The target is EthD, the ethyl tert-butyl ether degradation protein from Novosphingobium.

Target sequence: MAKYVMVVQSKAKPGRDDEYNEWYDSTHAPEILSLPGMKSCRRFDYAMGMAGEPGLPYLALYEVEIDDIQPILAEMGRRAESGEISQSDALDGPASVLWFYKQRD

Starting minibinder: QEETEDELIIKAYAAIYRFAVLRRSYQSYRREGADSPPIRRLRRMLRRVYRQLKRLERKIKDEDVRREVRRVARKAKRVLDSQ

Backbone model:
Amino acid sequence: MAKYVMVVQSKAKPGRDDEYNEWYDSTHAPEILSLPGMKSCRRFDYAMGMAGEPGLPYLALYEVEIDDIQPILAEMGRRAESGEISQSDALDGPASVLWFYKQRD
Amino acid sequence: QEETEDELIIKAYAAIYRFAVLRRSYQSYRREGADSPPIRRLRRMLRRVYRQLKRLERKIKDEDVRREVRRVARKAKRVLDSQ
Repeated sequence: MAKYVMVVQSKAKPGRDDEYNEWYDSTHAPEILSLPGMKSCRRFDYAMGMAGEPGLPYLALYEVEIDDIQPILAEMGRRAESGEISQSDALDGPASVLWFYKQRD
Repeated sequence: QEETEDELIIKAYAAIYRFAVLRRSYQSYRREGADSPPIRRLRRMLRRVYRQLKRLERKIKDEDVRREVRRVARKAKRVLDSQ
């Protein structure tokens, strides 16, 4: 069983942070957590940067345990397309990033 | 180095997910009457995703994945062509 973290960095449209975070916490994160291999989600606000470009305002870290990542990606694609994984008008979609990192060792 | 079939399929599903996110933002900004800069940016990003989907459609051998990519690419083109 391989372990990954799925890293989401995002920001809301100006003035819509409460709407964005309410949707994320009450609707979106539960939808993501229903994907195979998703174990947990922790949400973070940007606090400060020591170097590099400033971080985006919001960070979500999902713990993932699965042998093959491709089925998760396939389901994410399909469910996002069908609307089963929701999107929000409050999200600044162009700014968002989503990465998978595999745990070392 | 040439991309493996697995790498192409991963890129395909990433592009499909990215399309869903960008489409929602594009439609949302348009409904809200947003002006040209965010609309132009989103159209550029959608065009890039469309081109990536077409490239992946040509390279991927798995017929089920190719069919999915083709379907989403057609949706992306319709979004780009609509007013």

All structures and binding effects here are computed predictions that only experiments could confirm.

As a result of Y13E/S25A/R41G, much of the predicted affinity is lost. In the starting design, our baseline, binder Y13 rests against target L73 and A74, S25 hydrogen-bonds to the backbone of target G93, and R41 leans on target P94. The variant cannot be placed reliably on the target. A charge beside nonpolar residues, a missing hydroxyl and a helix-loosening glycine could each contribute, and all are discarded.

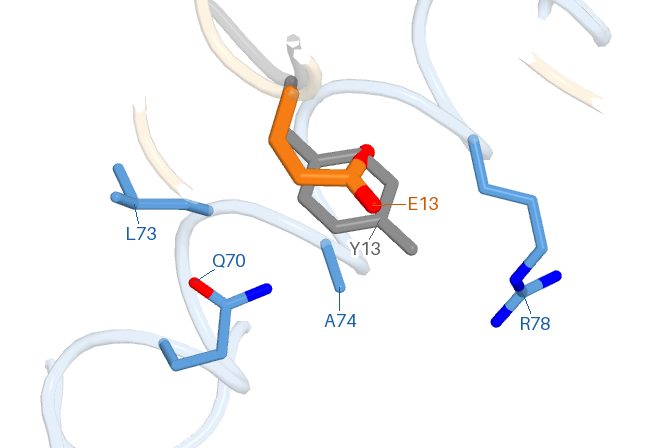
Y13E is shown with the old side chain in gray, the new one in orange, and target Q70, L73, A74 and R78 in blue. These views use one predicted model apiece and draw its polar contacts as dashes; the discussion ignores those that don't recur across predictions.

When introduced into this binder, A20V has little effect on predicted binding. The larger side chain on helix 1 reaches beyond target A80 to E81 and Q87. Meanwhile binder I16 and R23 lose hold of target E81, which may cancel the gain. The baseline stays.

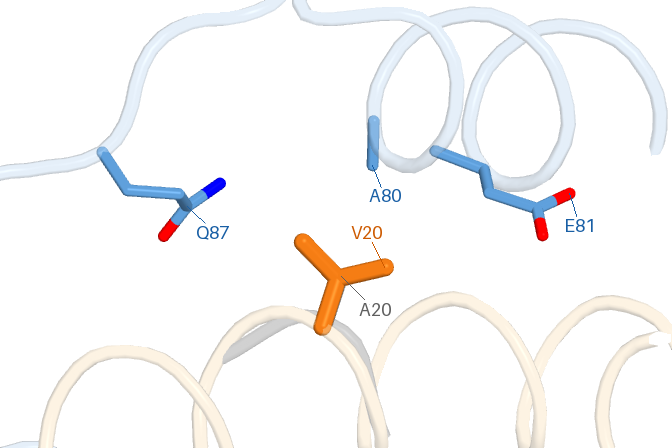
A20V is shown with target A80, E81 and Q87.

Under V21Y, the modelled interface becomes neither stronger nor weaker. Valine on helix 1 touches target G93, while tyrosine also reaches Q87 and L91 and hydrogen-bonds to S96 and the G93 backbone. Binder R18, however, gives up its bonds to the target backbone, suggesting an even trade. V21 is kept.

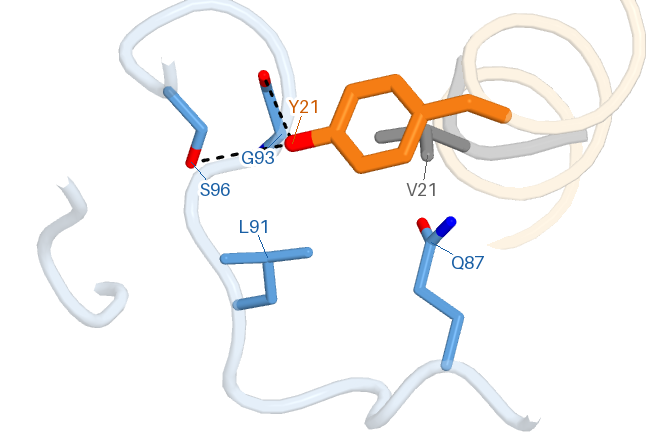
V21Y is shown with target Q87, L91, G93 and S96.

Here's what Y17E does to this binder: it sharply lowers predicted affinity. The helix 1 tyrosine lies against target M76, A80 and L98, which glutamate only grazes. This nonpolar patch probably suits a broad ring far better than a carboxylate that prefers water, and Y17 stays.

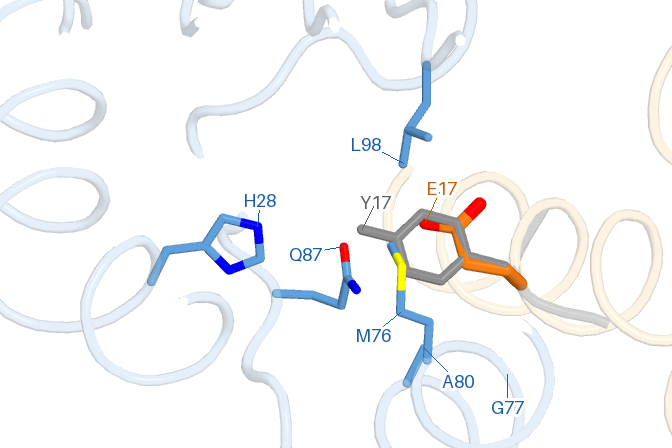
Y17E is shown with target residues including M76, A80 and L98.

For I10K, the model expects binding to rise. Isoleucine, early in helix 1, contacts target L73. Lysine preserves that contact, adds target Q70 and forms a salt bridge with target D68. Its hydrocarbon stem seems to stand in for isoleucine while its charged tip reaches the acid. I10K joins the baseline.

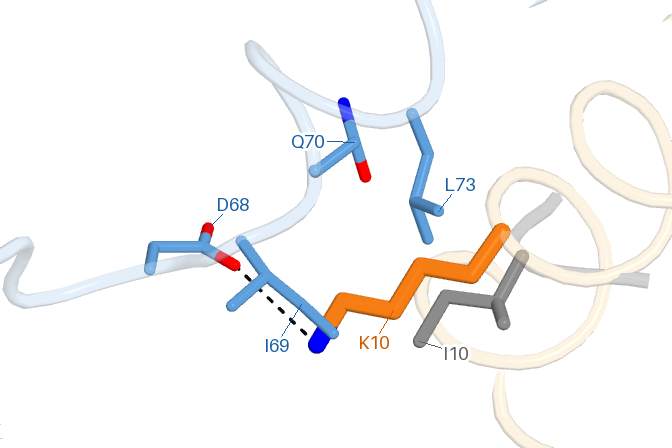
I10K is shown with target D68, I69, Q70 and L73.

As a result of S28A, predicted affinity drops steeply, so the baseline keeps its serine. Alanine on helix 1 still touches target D89 but cannot make serine's hydrogen bond to target K13, a likely cause of the drop. Binder R18 also loses its bonds to target P94 and S96.

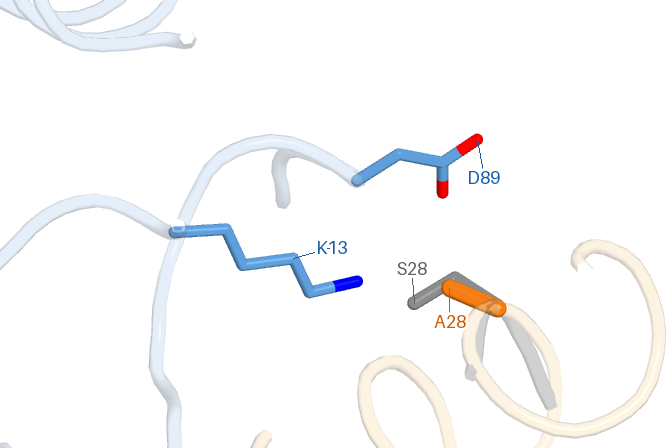
S28A is shown with target K13 and D89.

When introduced into the baseline, M45T impairs predicted binding and is dropped. Methionine extends from helix 2 to target P94, whereas threonine makes no lasting contact. A long, nonpolar side chain appears better able to cover the proline ring.

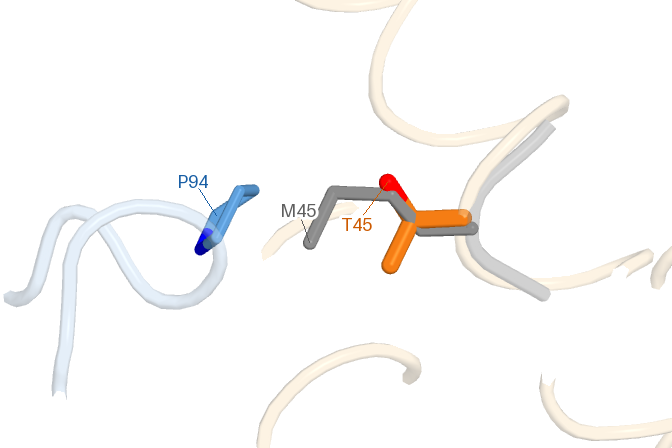
M45T is shown with target P94.

Under R24K, the interface is predicted to stay about as strong. Arginine on helix 1 lies along target Q87 and S88 and pairs with D89, while lysine retains only contact with Q87. The salt bridge thus seems dispensable, perhaps because binder R31 also pairs with target D89. The baseline is unchanged.

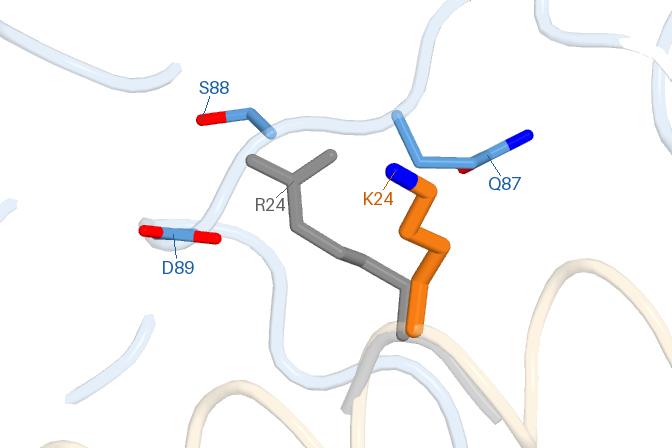
R24K is shown with target Q87, S88 and D89.

Here's what K75R does: it leaves computed affinity essentially unchanged. Either side chain reaches from helix 3 to form a salt bridge with target E81, although binder R23 loses its own in the variant. The two positive groups appear interchangeable here, and K75 remains.

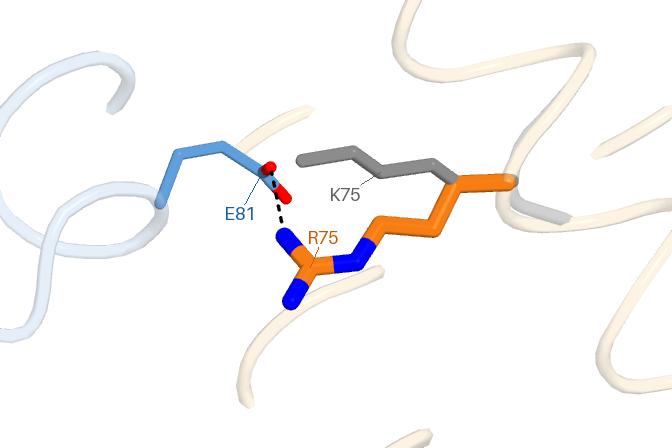
K75R is shown with target E81.

For R71I, the model expects binding to hold. Arginine on helix 3 pairs with target E81, and isoleucine finds no stable partner. Binder K75 and R23 still engage that glutamate, which may make R71 redundant. The mutation is not carried forward.

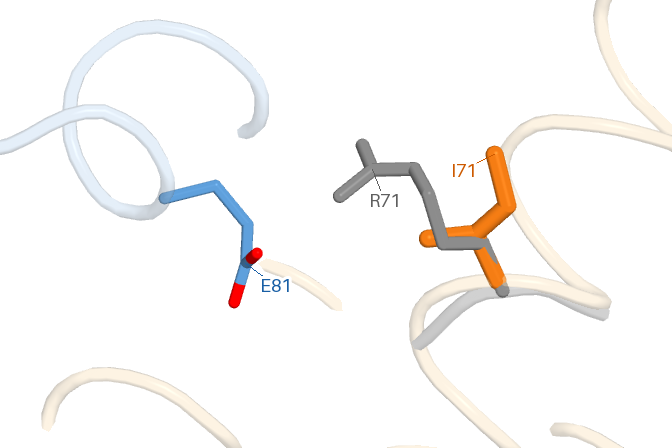
R71I is shown with target E81.

As a result of E32T, a large part of the predicted affinity is lost. Glutamate, late in helix 1, forms salt bridges with target K13 and R16, while the short, neutral threonine has no steady contact. Those attractions apparently outweigh repulsion from nearby target D89. Binder Y13 also loses a hydrogen bond to target R78. E32 stays.

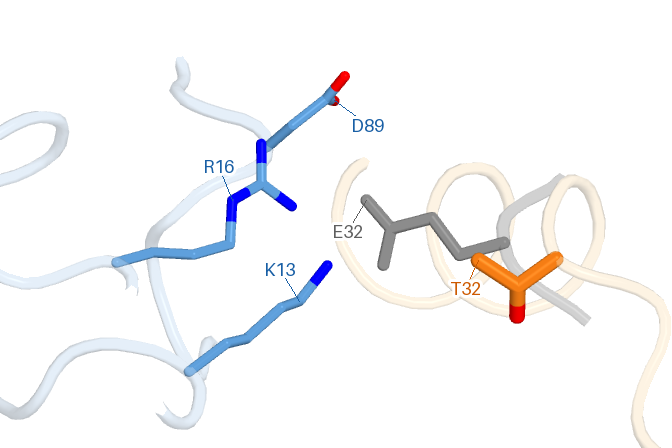
E32T is shown with target K13, R16 and D89.

When introduced into this binder, L22K makes little difference to modelled binding. Leucine on helix 1 only brushes target G93 and P94. Lysine hydrogen-bonds to the G93 backbone, but binder R18 loses its bonds to both residues, so one donor may simply displace another. L22 is retained.

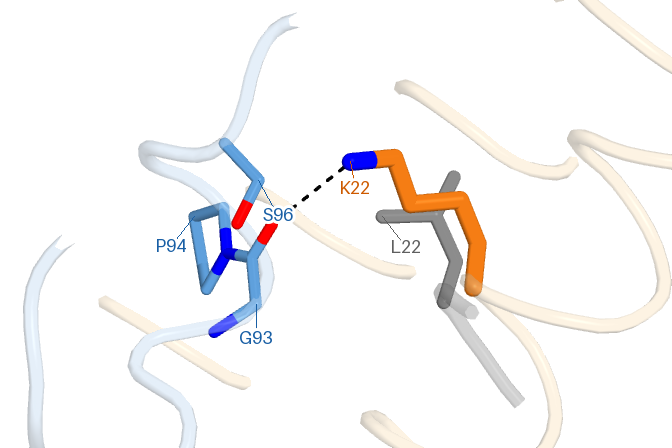
L22K is shown with target G93, P94 and S96.

Under Y13H, the predicted interface becomes neither stronger nor weaker, and the baseline stands. Histidine lacks tyrosine's hydrogen bond to target R78 but still covers target L73 and A74, suggesting that the ring matters more than the hydroxyl. Binder R18 loses the same bonds here as under S28A, which points to the bond with target K13 as the costly loss in that variant.

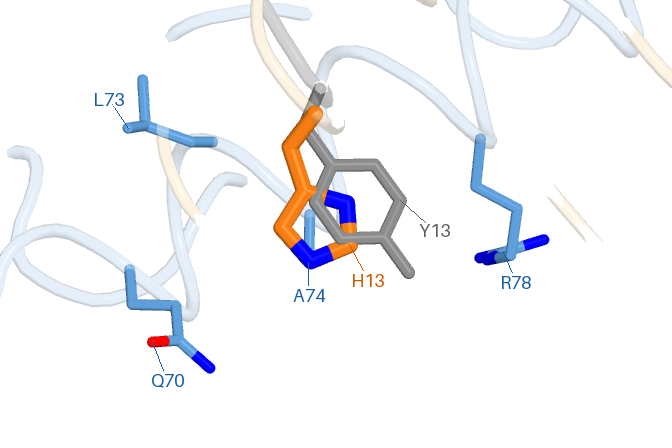
Y13H is shown with target Q70, L73, A74 and R78.

Here's what I16V/Y29H/L42M does: it greatly lowers predicted affinity. V16 on helix 1 and M42 on helix 2 preserve contact with target G77 and P94, respectively. Y29 on helix 1 rests on target K13 and hydrogen-bonds to target D92, whereas histidine merely skims K13. That makes Y29H the leading suspect, but it is not tested alone, and links to target R78 and E81 also disappear elsewhere. None of these mutations is kept.

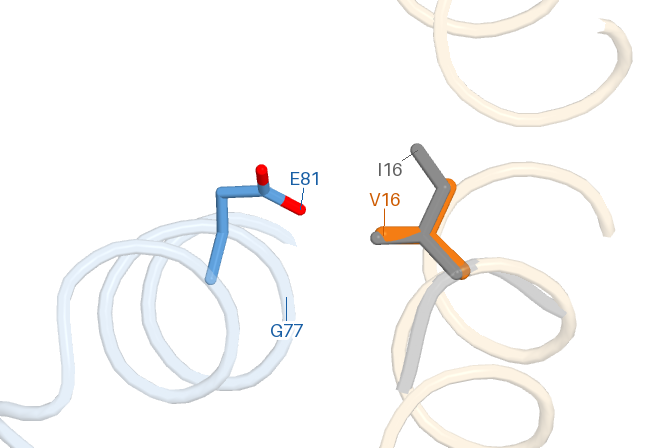
I16V is shown with target G77 and E81.

For A20V/R41Y/E68F, the model expects binding to rise, and the variant becomes the baseline. On helix 3, F68 trades glutamate's salt bridge with target R78 for a ring laid across target G77, R78 and E81. V20 again extends from target A80 to E81 and Q87, while Y41 gives up arginine's faint contact with target P94 and A95. Since A20V alone is neutral in the starting design, the phenylalanine is a plausible contributor, but the credit belongs to the combination.

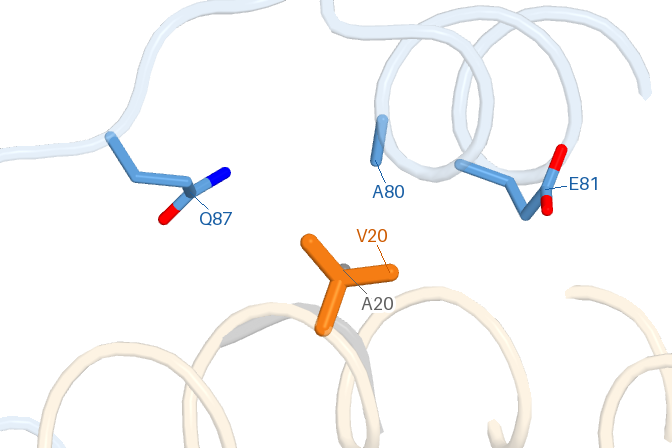
A20V is shown with target A80, E81 and Q87.

As a result of R24K/D64E/R67E, predicted affinity is neither gained nor lost. This time K24 keeps arginine's contacts with target Q87 and S88 and its salt bridge with D89. Positions 64 and 67 on helix 3 have no persistent contact with the target before or after. The baseline stays as it is.

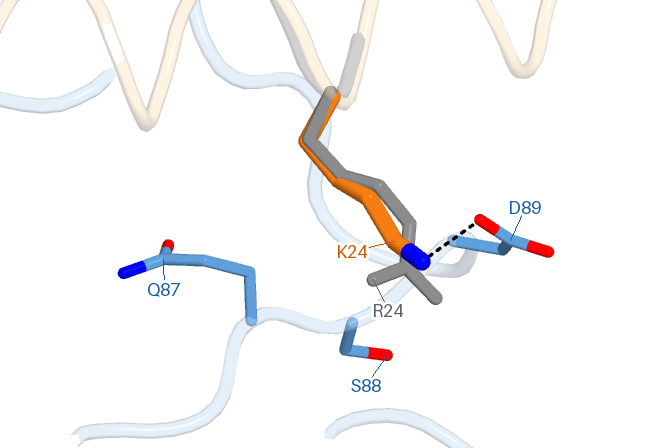
R24K is shown with target Q87, S88 and D89.

The best design carries I10K/A20V/R41Y/E68F. It is predicted to bind far better than the start, with a confidently modelled interface.

Final sequence: QEETEDELIKKAYAAIYRFVVLRRSYQSYRREGADSPPIRYLRRMLRRVYRQLKRLERKIKDEDVRRFVRRVARKAKRVLDSQ

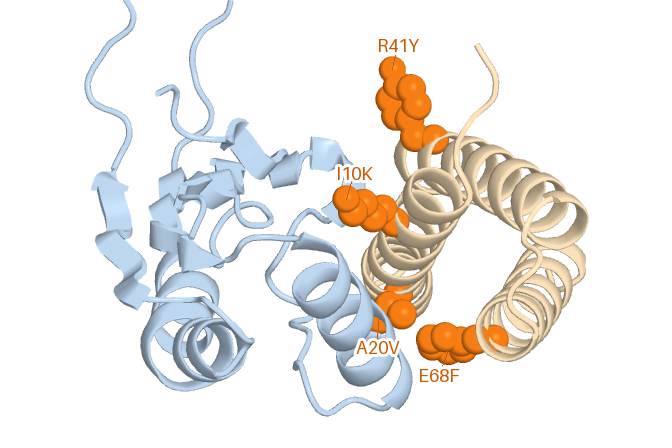
The final complex is shown with the target in pale blue, the binder in pale orange and the side chains that differ from the start as orange spheres.

The predictions favor a binder whose helix 1 carries most of the interface and matches the target's changing chemistry along its length. At one end, lysine at 10 reaches target D68, and a ring at 13 covers target L73 and A74. In the middle, tyrosine at 17 meets the target's nonpolar M76, A80 and L98. At the other end, target K13 and R16 call for a hydrogen-bonding serine at 28, an acid at 32 and probably tyrosine at 29. The other helices support this with a long, nonpolar residue at 45 against target P94 and, in combination with V20 and Y41, phenylalanine at 68.

The changes to avoid are an acid at 17, removal of the hydroxyl at 28, and a short side chain such as threonine at 32 or 45. Positions 21, 22, 24, 71 and 75 tolerate the mutations tried. Little predicted binding seems to come from crowding positive charges around target E81, or from new hydrogen bonds that only displace existing ones.